The binder, an antibody Fv, covered a loop-rich face of the C2 tensin-type domain of mouse Tensin-2. Its heavy chain lay over a short helix and the flanking loops, where aromatic side chains sat among charged ones. Its light chain reached across further loops and a stretch of strand bearing arginines.

Target sequence: SSPLFLHYVFVPVLPAFEPNTGFQPFLKIYQSMQLVYTSGVYRIAGPGPQQLCISLEPALLLKGDVMVTCYHKGGQGTDRTLVFRVQFHTCTIHGSRLTFPKDQLDEAWADERFPFQASVEFVFSSS

Starting design: VH: QVQLVQSGAEVKKPGSSVKVSCKASGGSFSEHVMHWVRQAPGQGLEWIGRIGPIFDKTNYNQKFKGRATITADKSTSTAYMELSSLRSEDTAVYYCARLDATDGYWFYYWGQGTLVTVSS VL: QIQLTQSPSSLSASVGDRVTITCSASSSDGPIYWYQQKPGKAPKAWIYYTSNLESGVPSRFSGSGSGTDYTLTISSLQPEDFATYYCQQYDNGQYTFGGGTKVEIK

Modelled complex:
């Protein structure tokens, strides 16, 4: 039950997520149902990297139940669309990396825009 | 070109079950999520649920949880929707449908529909 | 759980009329999709992401809206436009349809 510092989140880049704006991901991270981090909105248009690396500086101290959500910020109105959601407990993390394949990503498992080999990866250090 | 071909009409008694099939052709089957939607006579559309064949994962409209079972057979490119404990209110045309994956969250490809009639 | 309320449930109109159909979401802010359905046929994809016409949809159709209120408009009704129109939204793993608006010949 030691706290962990979250340093990086690797998020797959999705092609053609929306017809006019492409893919505009952002993260929200909750600890024990309290919002503790919101990233800026990224803009991904056309051919680009296979993964987006979101660097948390300073690293985010987490302990206990964590929920990470990724949204797409739509170009119409104030809409946001859930891209994926994962939940984990820091006690279950053994090592510096935690990876969720597509079939373990809420929402994304059914999203055909995700390639089957896509995954989300979290990189931690000890406190 | 994707084609979705469904099984024929069925007449069922209350309390029984029905299993409707949907065979896909003209593209890969297992890489695509199959959805089921129904429409009672003179009524609107109602989403039942979906299956992703690769992961064999399902998601249901809460209204149908416990009564609907959606399955897929990758070797025959066929999805199935089974509805148990049938009532007269379940009389409807049942459609299988797929999204156009590049255009978001809408049903682009539809089967021809299967009429299920529940009467004593 | 999202509810979509379409208004009116039916209308009678003449060829050439301007027709407006509304779709109101109970608590969601997001894009709306529209379908056209003729008797005995499966629904057809018509307008996506609130305002984008599907290929083959005549330019007399338009979609607009934001927040909880959305519209489908036919600027000059044609004989082939007599059908039932449904709105649809997706949120948090659930697909919801409006109750439909039947457009009939006056």
């Amino acid at each position: 039950s030691s706290p962990l510092f979250l340093h990086y989140v690797f998020v797959p880049v999705l092609p053609a997520f929306e017809p006019n704006t492409g893919f505009q991901p952002f993260l929200k991270i909750y600890q024990s149902m309290q919002l503790v981090y919101t990233s800026g909105v990224y803009r991904i248009a056309g051919p680009g990297p296979q993964q987006l690396c979101i660097s948390l500086e300073p690293a985010l101290l987490l302990k206990g139940d964590v929920m990470v959500t990724c949204y797409h910020k739509g170009g119409q109105g104030t809409d946001r669309t859930l891209v994926f959601r994962v939940q984990f407990h820091t006690c279950t993390i053994h090592g510096s990396r935690l990876t969720f394949p597509k079939d373990q990503l809420d929402e994304a498992w059914a999203d055909e825009r995700f390639p089957f080999q896509a995954s989300v990866e979290f990189v931690f250090s000890s406190s | 070109q994707v084609q979705l071909v469904q099984s024929g009409a069925e007449v069922k008694k209350p309390g029984s079950s029905v299993k409707v099939s949907c065979k896909a052709s003209g593209g890969s089957f297992s890489e695509h999520v199959m959805h089921w939607v129904r429409q009672a006579p003179g009524q609107g559309l109602e989403w039942i649920g979906r299956i992703g064949p690769i992961f064999d994962k399902t998601n249901y409209n809460q209204k149908f949880k416990g009564r609907a079972t959606i399955t897929a057979d990758k070797s025959t490119s066929t999805a199935y929707m089974e509805l148990s404990s049938l009532r007269s209110e379940d009389t409807a045309v049942y459609y299988c449908a797929r999204l156009d994956a590049t255009d978001g969250y809408w049903f682009y490809y539809w089967g021809q529909g299967t009429l299920v009639t529940v009467s004593s | 759980q999202i509810q979509l309320t379409q208004s009116p449930s039916s209308l009678s109109a003449s060829v050439g009329d301007r027709v407006t159909i509304t779709c109101s979401a109970s608590s969601s802010d997001g894009p709306i999709y529209w379908y056209q359905q003729k008797p005995g046929k499966a629904p057809k994809a018509w307008i996506y992401y609130t305002s984008n016409l599907e290929s083959g949809v005549p330019s007399r159709f338009s979609g607009s809206g934001s927040g909880t209120d959305y519209t489908l408009t036919i600027s000059s009704l044609q004989p082939e436009d007599f059908a039932t129109y449904y709105c649809q939204q997706y949120d948090n793993g659930q697909y919801t349809f409006g109750g439909g608006t039947k457009v009939e010949i006056k």

Numbering runs sequentially along each chain, without an antibody scheme. Binder residues are marked heavy or light, and all others are the target's. The structures and verdicts here are computed predictions, and no experiment supports them. Each step was compared with the incumbent, the best design up to that point.

## Step 1: Swaps across three loops

The first step combined heavy Glu31Trp+Thr58Phe with light Tyr90Asn+Asn92Tyr. Heavy Glu31 in CDR-H1 had rested against Phe116, and heavy Thr58 in CDR-H2 had grazed Trp109. In CDR-L3, light Tyr90 had packed against and hydrogen-bonded to Glu107, while light Asn92 bonded to Arg85.

The modelled interface deteriorated, and the binder adopted a different pose. Heavy Phe58 met Val41, and light Tyr92 lay against Phe26 and Lys73 with a hydrogen bond to Arg80. Heavy Trp31 had no steady partner, and light Asn90 only brushed Thr38. The new contacts apparently did not repay those lost.

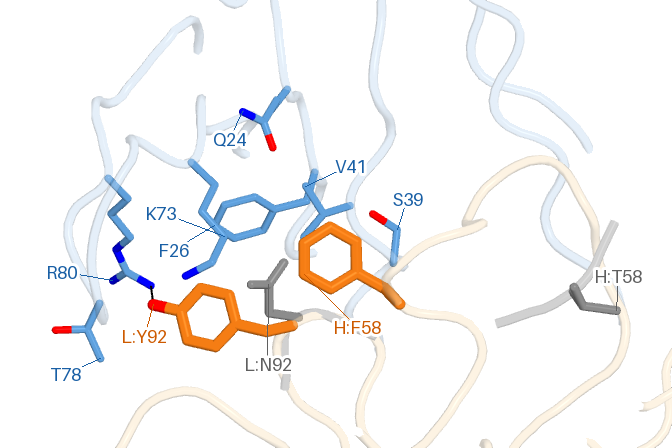
Light Asn92Tyr and heavy Thr58Phe near Phe26, Val41, Lys73 and Arg80, with the old binder overlaid on the new pose, old side chains gray, new ones orange and target residues blue. Each close-up shows one of several predicted models, with close polar atoms joined by dashes; the description keeps to bonds found in a majority of the models.

## Step 2: Tyrosine at heavy 31

Heavy Glu31Tyr replaced the acid beside Phe116 with an aromatic ring.

The modelled interface deteriorated sharply, and the binder could no longer be placed reliably. An aromatic neighbor on the target was evidently not reason enough to supply another ring.

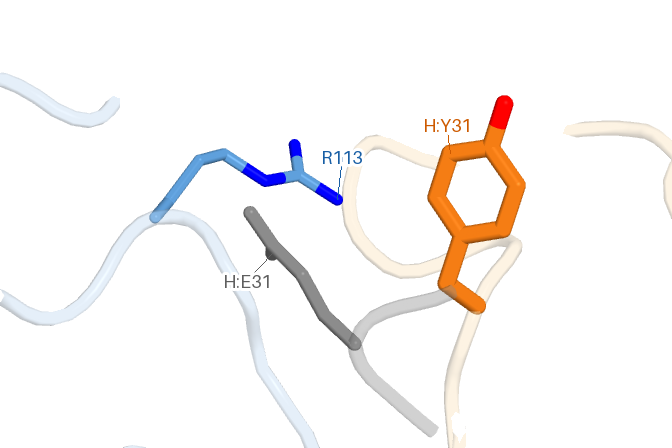
Heavy Glu31Tyr with Arg113, the old binder overlaid on the new pose.

## Step 3: Leucine at heavy 31

Heavy Glu31Leu exchanged the same glutamate, lying against Phe116, for an aliphatic side chain.

Again the modelled interface deteriorated badly, leaving no trustworthy pose. Both leucine and tyrosine removed a negative charge, so charge or polarity may have mattered, although the glutamate had no salt bridge to explain this.

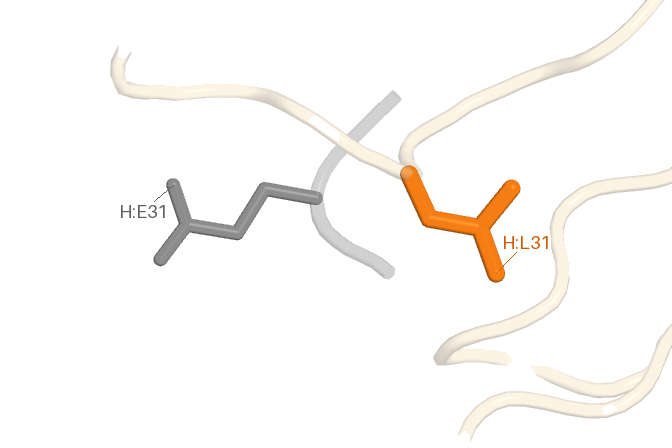
Heavy Glu31Leu, the old binder overlaid on the new pose, with no target residue close enough to draw.

## Step 4: Leucine at light 29

Light Asp29Leu changed a CDR-L1 aspartate that touched and hydrogen-bonded to Thr78 but sat near the like charge of Asp79.

A large deterioration of the modelled interface followed, and the pose became uncertain. Losing a polar contact probably cost more than relieving the repulsion gained.

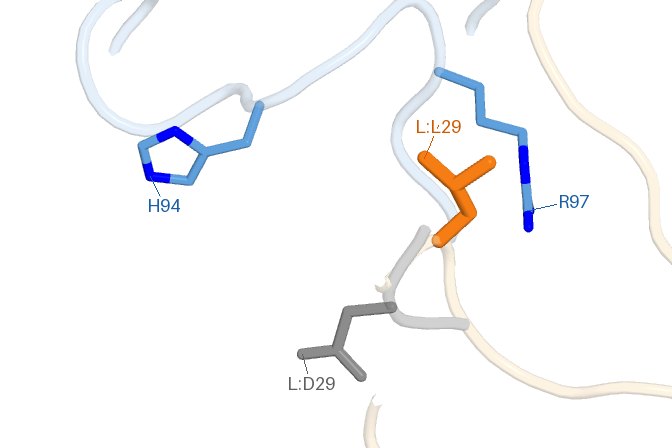
Light Asp29Leu with His94 and Arg97, the old binder overlaid on the new pose.

## Step 5: Asparagine at heavy 55

Heavy Phe55Asn replaced a CDR-H2 ring nestled against Lys102, Asp103 and Phe116.

The modelled interface deteriorated severely, with no dependable placement. A small amide presumably could not cover the surface that the ring had spanned. The starting design remained the incumbent.

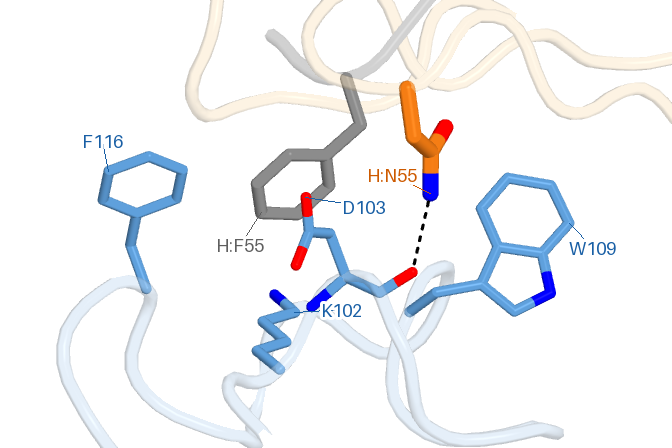
Heavy Phe55Asn with Lys102, Asp103, Trp109 and Phe116.

## Step 6: Leucine at heavy 105

Heavy Tyr105Leu altered CDR-H3, where the tyrosine had leaned on Thr81 and hydrogen-bonded to Arg113.

The modelled interface improved, and the swap was carried forward. In a shifted pose, the leucine packed against Glu112 and Arg113. Glu112 left heavy His32 for a hydrogen bond with heavy His35, heavy Val33 moved its packing from Ala110 to Glu112, and heavy Arg50 bonded to the Ala110 backbone. Charged side chains have nonpolar stems, which the leucine may have suited, though the shift itself could also have helped.

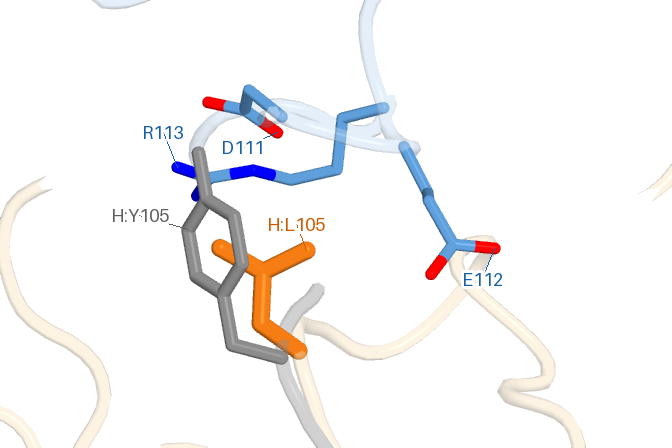
Heavy Tyr105Leu with Asp111, Glu112 and Arg113, the old binder overlaid on the new pose.

## Step 7: Heavy 31 in the shifted pose

Heavy Glu31Tyr was applied to the new incumbent, whose glutamate still touched Phe116.

The modelled interface deteriorated steeply and no reliable pose emerged. The CDR-H3 swap had apparently not relaxed the preference here.

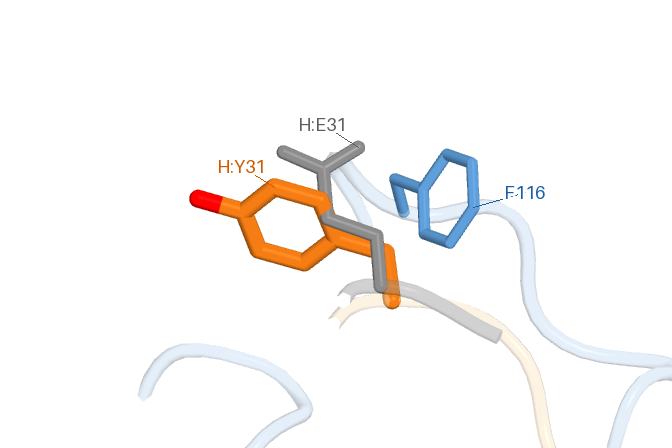
Heavy Glu31Tyr with Phe116, the old binder overlaid on the new pose.

## Step 8: Serine at heavy 58

Heavy Thr58Ser removed a methyl group from a CDR-H2 residue that by then had no steady target contact.

This improved the modelled interface and gave a new incumbent. The serine only grazed Trp109, but the pose shifted. Heavy His32 regained Glu112, heavy Val33 packed against Ala110 again, and the hydrogen bonds acquired in step 6 disappeared. The serine's own contact did not explain the gain, which may have been indirect.

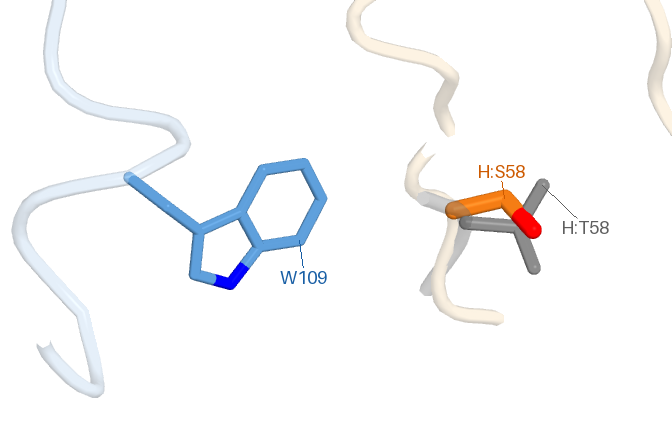
Heavy Thr58Ser with Trp109, the old binder overlaid on the new pose.

## Step 9: Swaps across four loops

Heavy Glu31Tyr+Gly104Asp came with light Gly30Tyr+Tyr90Lys. Heavy Glu31 had touched Phe116, and heavy Gly104 in CDR-H3 had brushed Arg113. Light Gly30 in CDR-L1 had no regular partner, while light Tyr90 held Glu107.

The modelled interface deteriorated greatly, with no credible pose to inspect. Heavy Glu31Tyr had done as much alone, so the other swaps could not be judged.

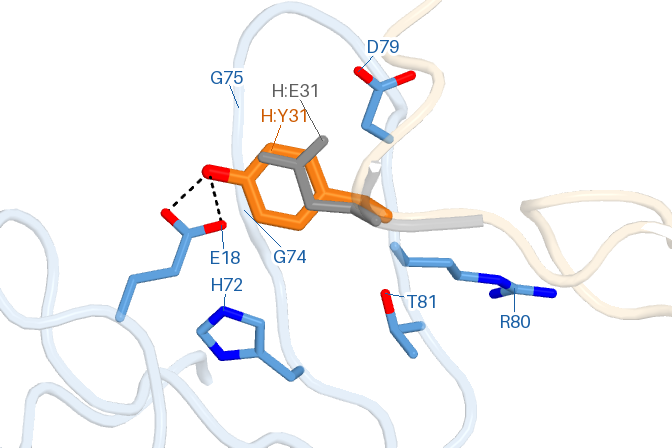
Heavy Glu31Tyr with Glu18, His72, Asp79, Arg80 and Thr81, the old binder overlaid on the new pose.

## Step 10: CDR-H2, CDR-H3 and CDR-L3

Heavy Gly52Ala+Asp103Gly was joined by light Tyr90Lys+Asn92Asp. Heavy Gly52 had skimmed Trp109, and heavy Asp103 had no steady contact. Light Tyr90 had packed against and bonded to Glu107, while light Asn92 now only brushed Leu82 and Arg85.

The modelled interface improved, and all four swaps entered the incumbent. Light Lys90 formed a salt bridge with Glu107, as did light Asp92 with Arg85. Heavy Ala52 packed against Trp109, and heavy Gly103 grazed Pro19. Glu107 also gained a salt bridge from heavy Arg50 and a hydrogen bond from the light Gly93 backbone, while heavy Asn59 settled against Trp109. Matched charges and closer packing probably both helped, but no swap was isolated.

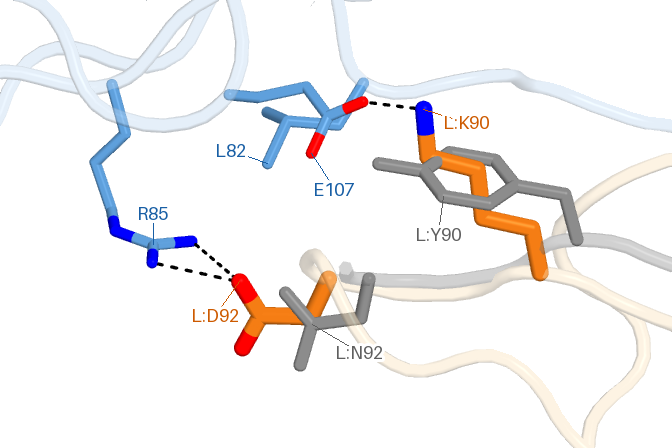
Light Tyr90Lys+Asn92Asp with Leu82, Arg85 and Glu107.

## Step 11: Three reversions and an arginine

Heavy Ala52Gly+Ser58Thr+Gly104Arg was combined with light Lys90Tyr. Heavy Ala52 had packed against Trp109, which heavy Ser58 grazed. The heavy Gly104 backbone had bonded to Arg113, and light Lys90 had paired with Glu107.

Deterioration of the modelled interface was severe, and the pose was unresolved. Undoing earlier swaps may have contributed, as may placing an arginine beside Arg113, but these effects could not be separated.

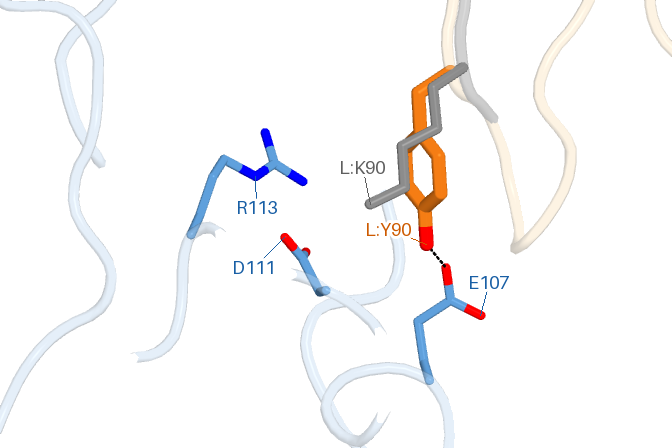
Light Lys90Tyr with Glu107, Asp111 and Arg113, the old binder overlaid on the new pose.

## Step 12: Tyrosine at light 29

Light Asp29Tyr replaced an aspartate that now formed a salt bridge with Arg80.

The modelled interface held about level, and the incumbent stayed. The tyrosine lay against Arg80 and hydrogen-bonded to it. Elsewhere heavy Phe55 met Trp109 and light Ser66 met Gln76, but light Asp92 approached the like charge of Glu107. Unlike the earlier leucine, tyrosine could keep a polar contact, which may explain the tolerance, although the surrounding design had also changed.

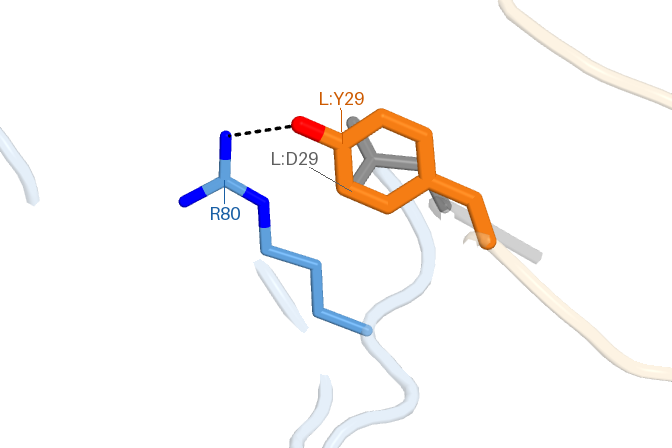
Light Asp29Tyr with Arg80.

## Step 13: Heavy 31 revisited

Heavy Glu31Tyr was tried on the step 10 incumbent, where the glutamate still lay against Phe116.

The modelled interface deteriorated, though less drastically than before. The tyrosine kept the Phe116 contact, and new hydrogen bonds linked heavy Gly103 to Arg113 and light Ser28 and Asp29 to the target's Asp79. However, heavy Leu105 lost its packing with Arg113, and light Tyr48 left Pro19. Those losses may have outweighed the added bonds.

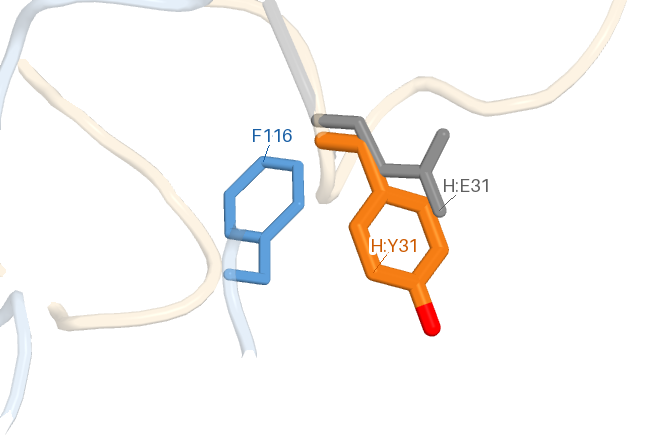
Heavy Glu31Tyr with Phe116.

## Step 14: The partners of Glu107

Heavy Arg50Met+Gly103Met came with light Lys90Asn+Gly93Tyr. Heavy Arg50, which also touched Ala110, and light Lys90 had both formed salt bridges with Glu107, and the light Gly93 backbone had bonded to it. Heavy Gly103 had grazed Pro19.

The modelled interface deteriorated sharply as the pose shifted. Heavy Met50 packed against Trp109 and Ala110, heavy Met103 only brushed Pro19, and light Asn90 had no steady partner. Light Tyr93 covered Glu107, Ala110 and Asp111, hydrogen-bonding to the last. Extra packing seemingly could not replace the charge pairing around Glu107.

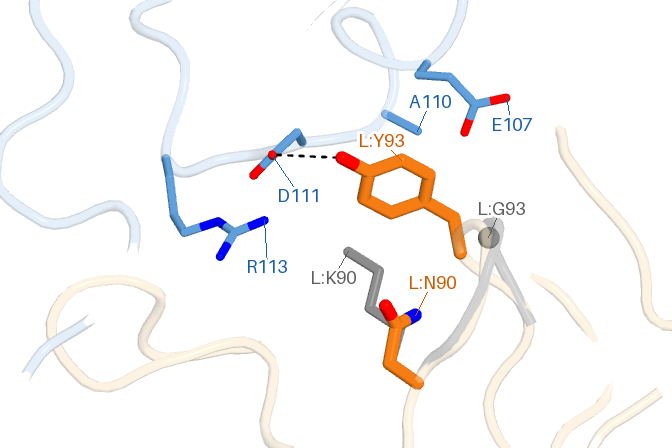
Light Lys90Asn+Gly93Tyr with Glu107, Ala110, Asp111 and Arg113, the old binder overlaid on the new pose.

## The best design and what the target favors

The step 10 incumbent was the best overall, with a confidently modelled interface greatly improved over the start. It carried heavy Gly52Ala+Thr58Ser+Asp103Gly+Tyr105Leu and light Tyr90Lys+Asn92Asp.

Final design: VH: QVQLVQSGAEVKKPGSSVKVSCKASGGSFSEHVMHWVRQAPGQGLEWIGRIAPIFDKSNYNQKFKGRATITADKSTSTAYMELSSLRSEDTAVYYCARLDATGGLWFYYWGQGTLVTVSS VL: QIQLTQSPSSLSASVGDRVTITCSASSSDGPIYWYQQKPGKAPKAWIYYTSNLESGVPSRFSGSGSGTDYTLTISSLQPEDFATYYCQQKDDGQYTFGGGTKVEIK

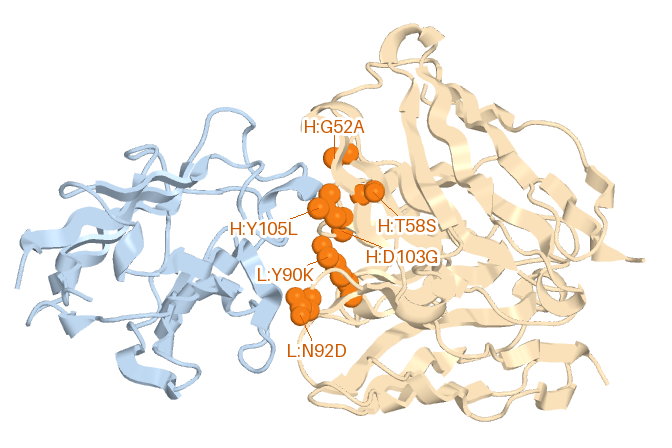
The whole final complex, target pale blue and binder pale orange, with side chains that differ from the start as orange spheres.

The predictions favor matched charges beside a closely packed patch. Heavy Arg50 and light Lys90 paired with Glu107, and light Asp92 with Arg85, while the small heavy Ala52 fitted against Trp109. Support for these came only from combined swaps. Single swaps supported an aromatic ring at heavy 55, leucine at heavy 105 against Asp111 and Arg113, serine at heavy 58, and a hydrogen-bonding side chain at light 29, facing Arg80. Heavy His32 and Val33 held the target's Glu112, and light Tyr48 and Tyr49 covered its Pro19, but none was varied.

The predictions argue against replacing heavy Glu31 with a hydrophobic or aromatic residue, despite neighboring Phe116, and against trading the salt bridges at Glu107 for bulk. More tentatively, they favor keeping heavy Gly104, whose charged replacements appeared only alongside other swaps.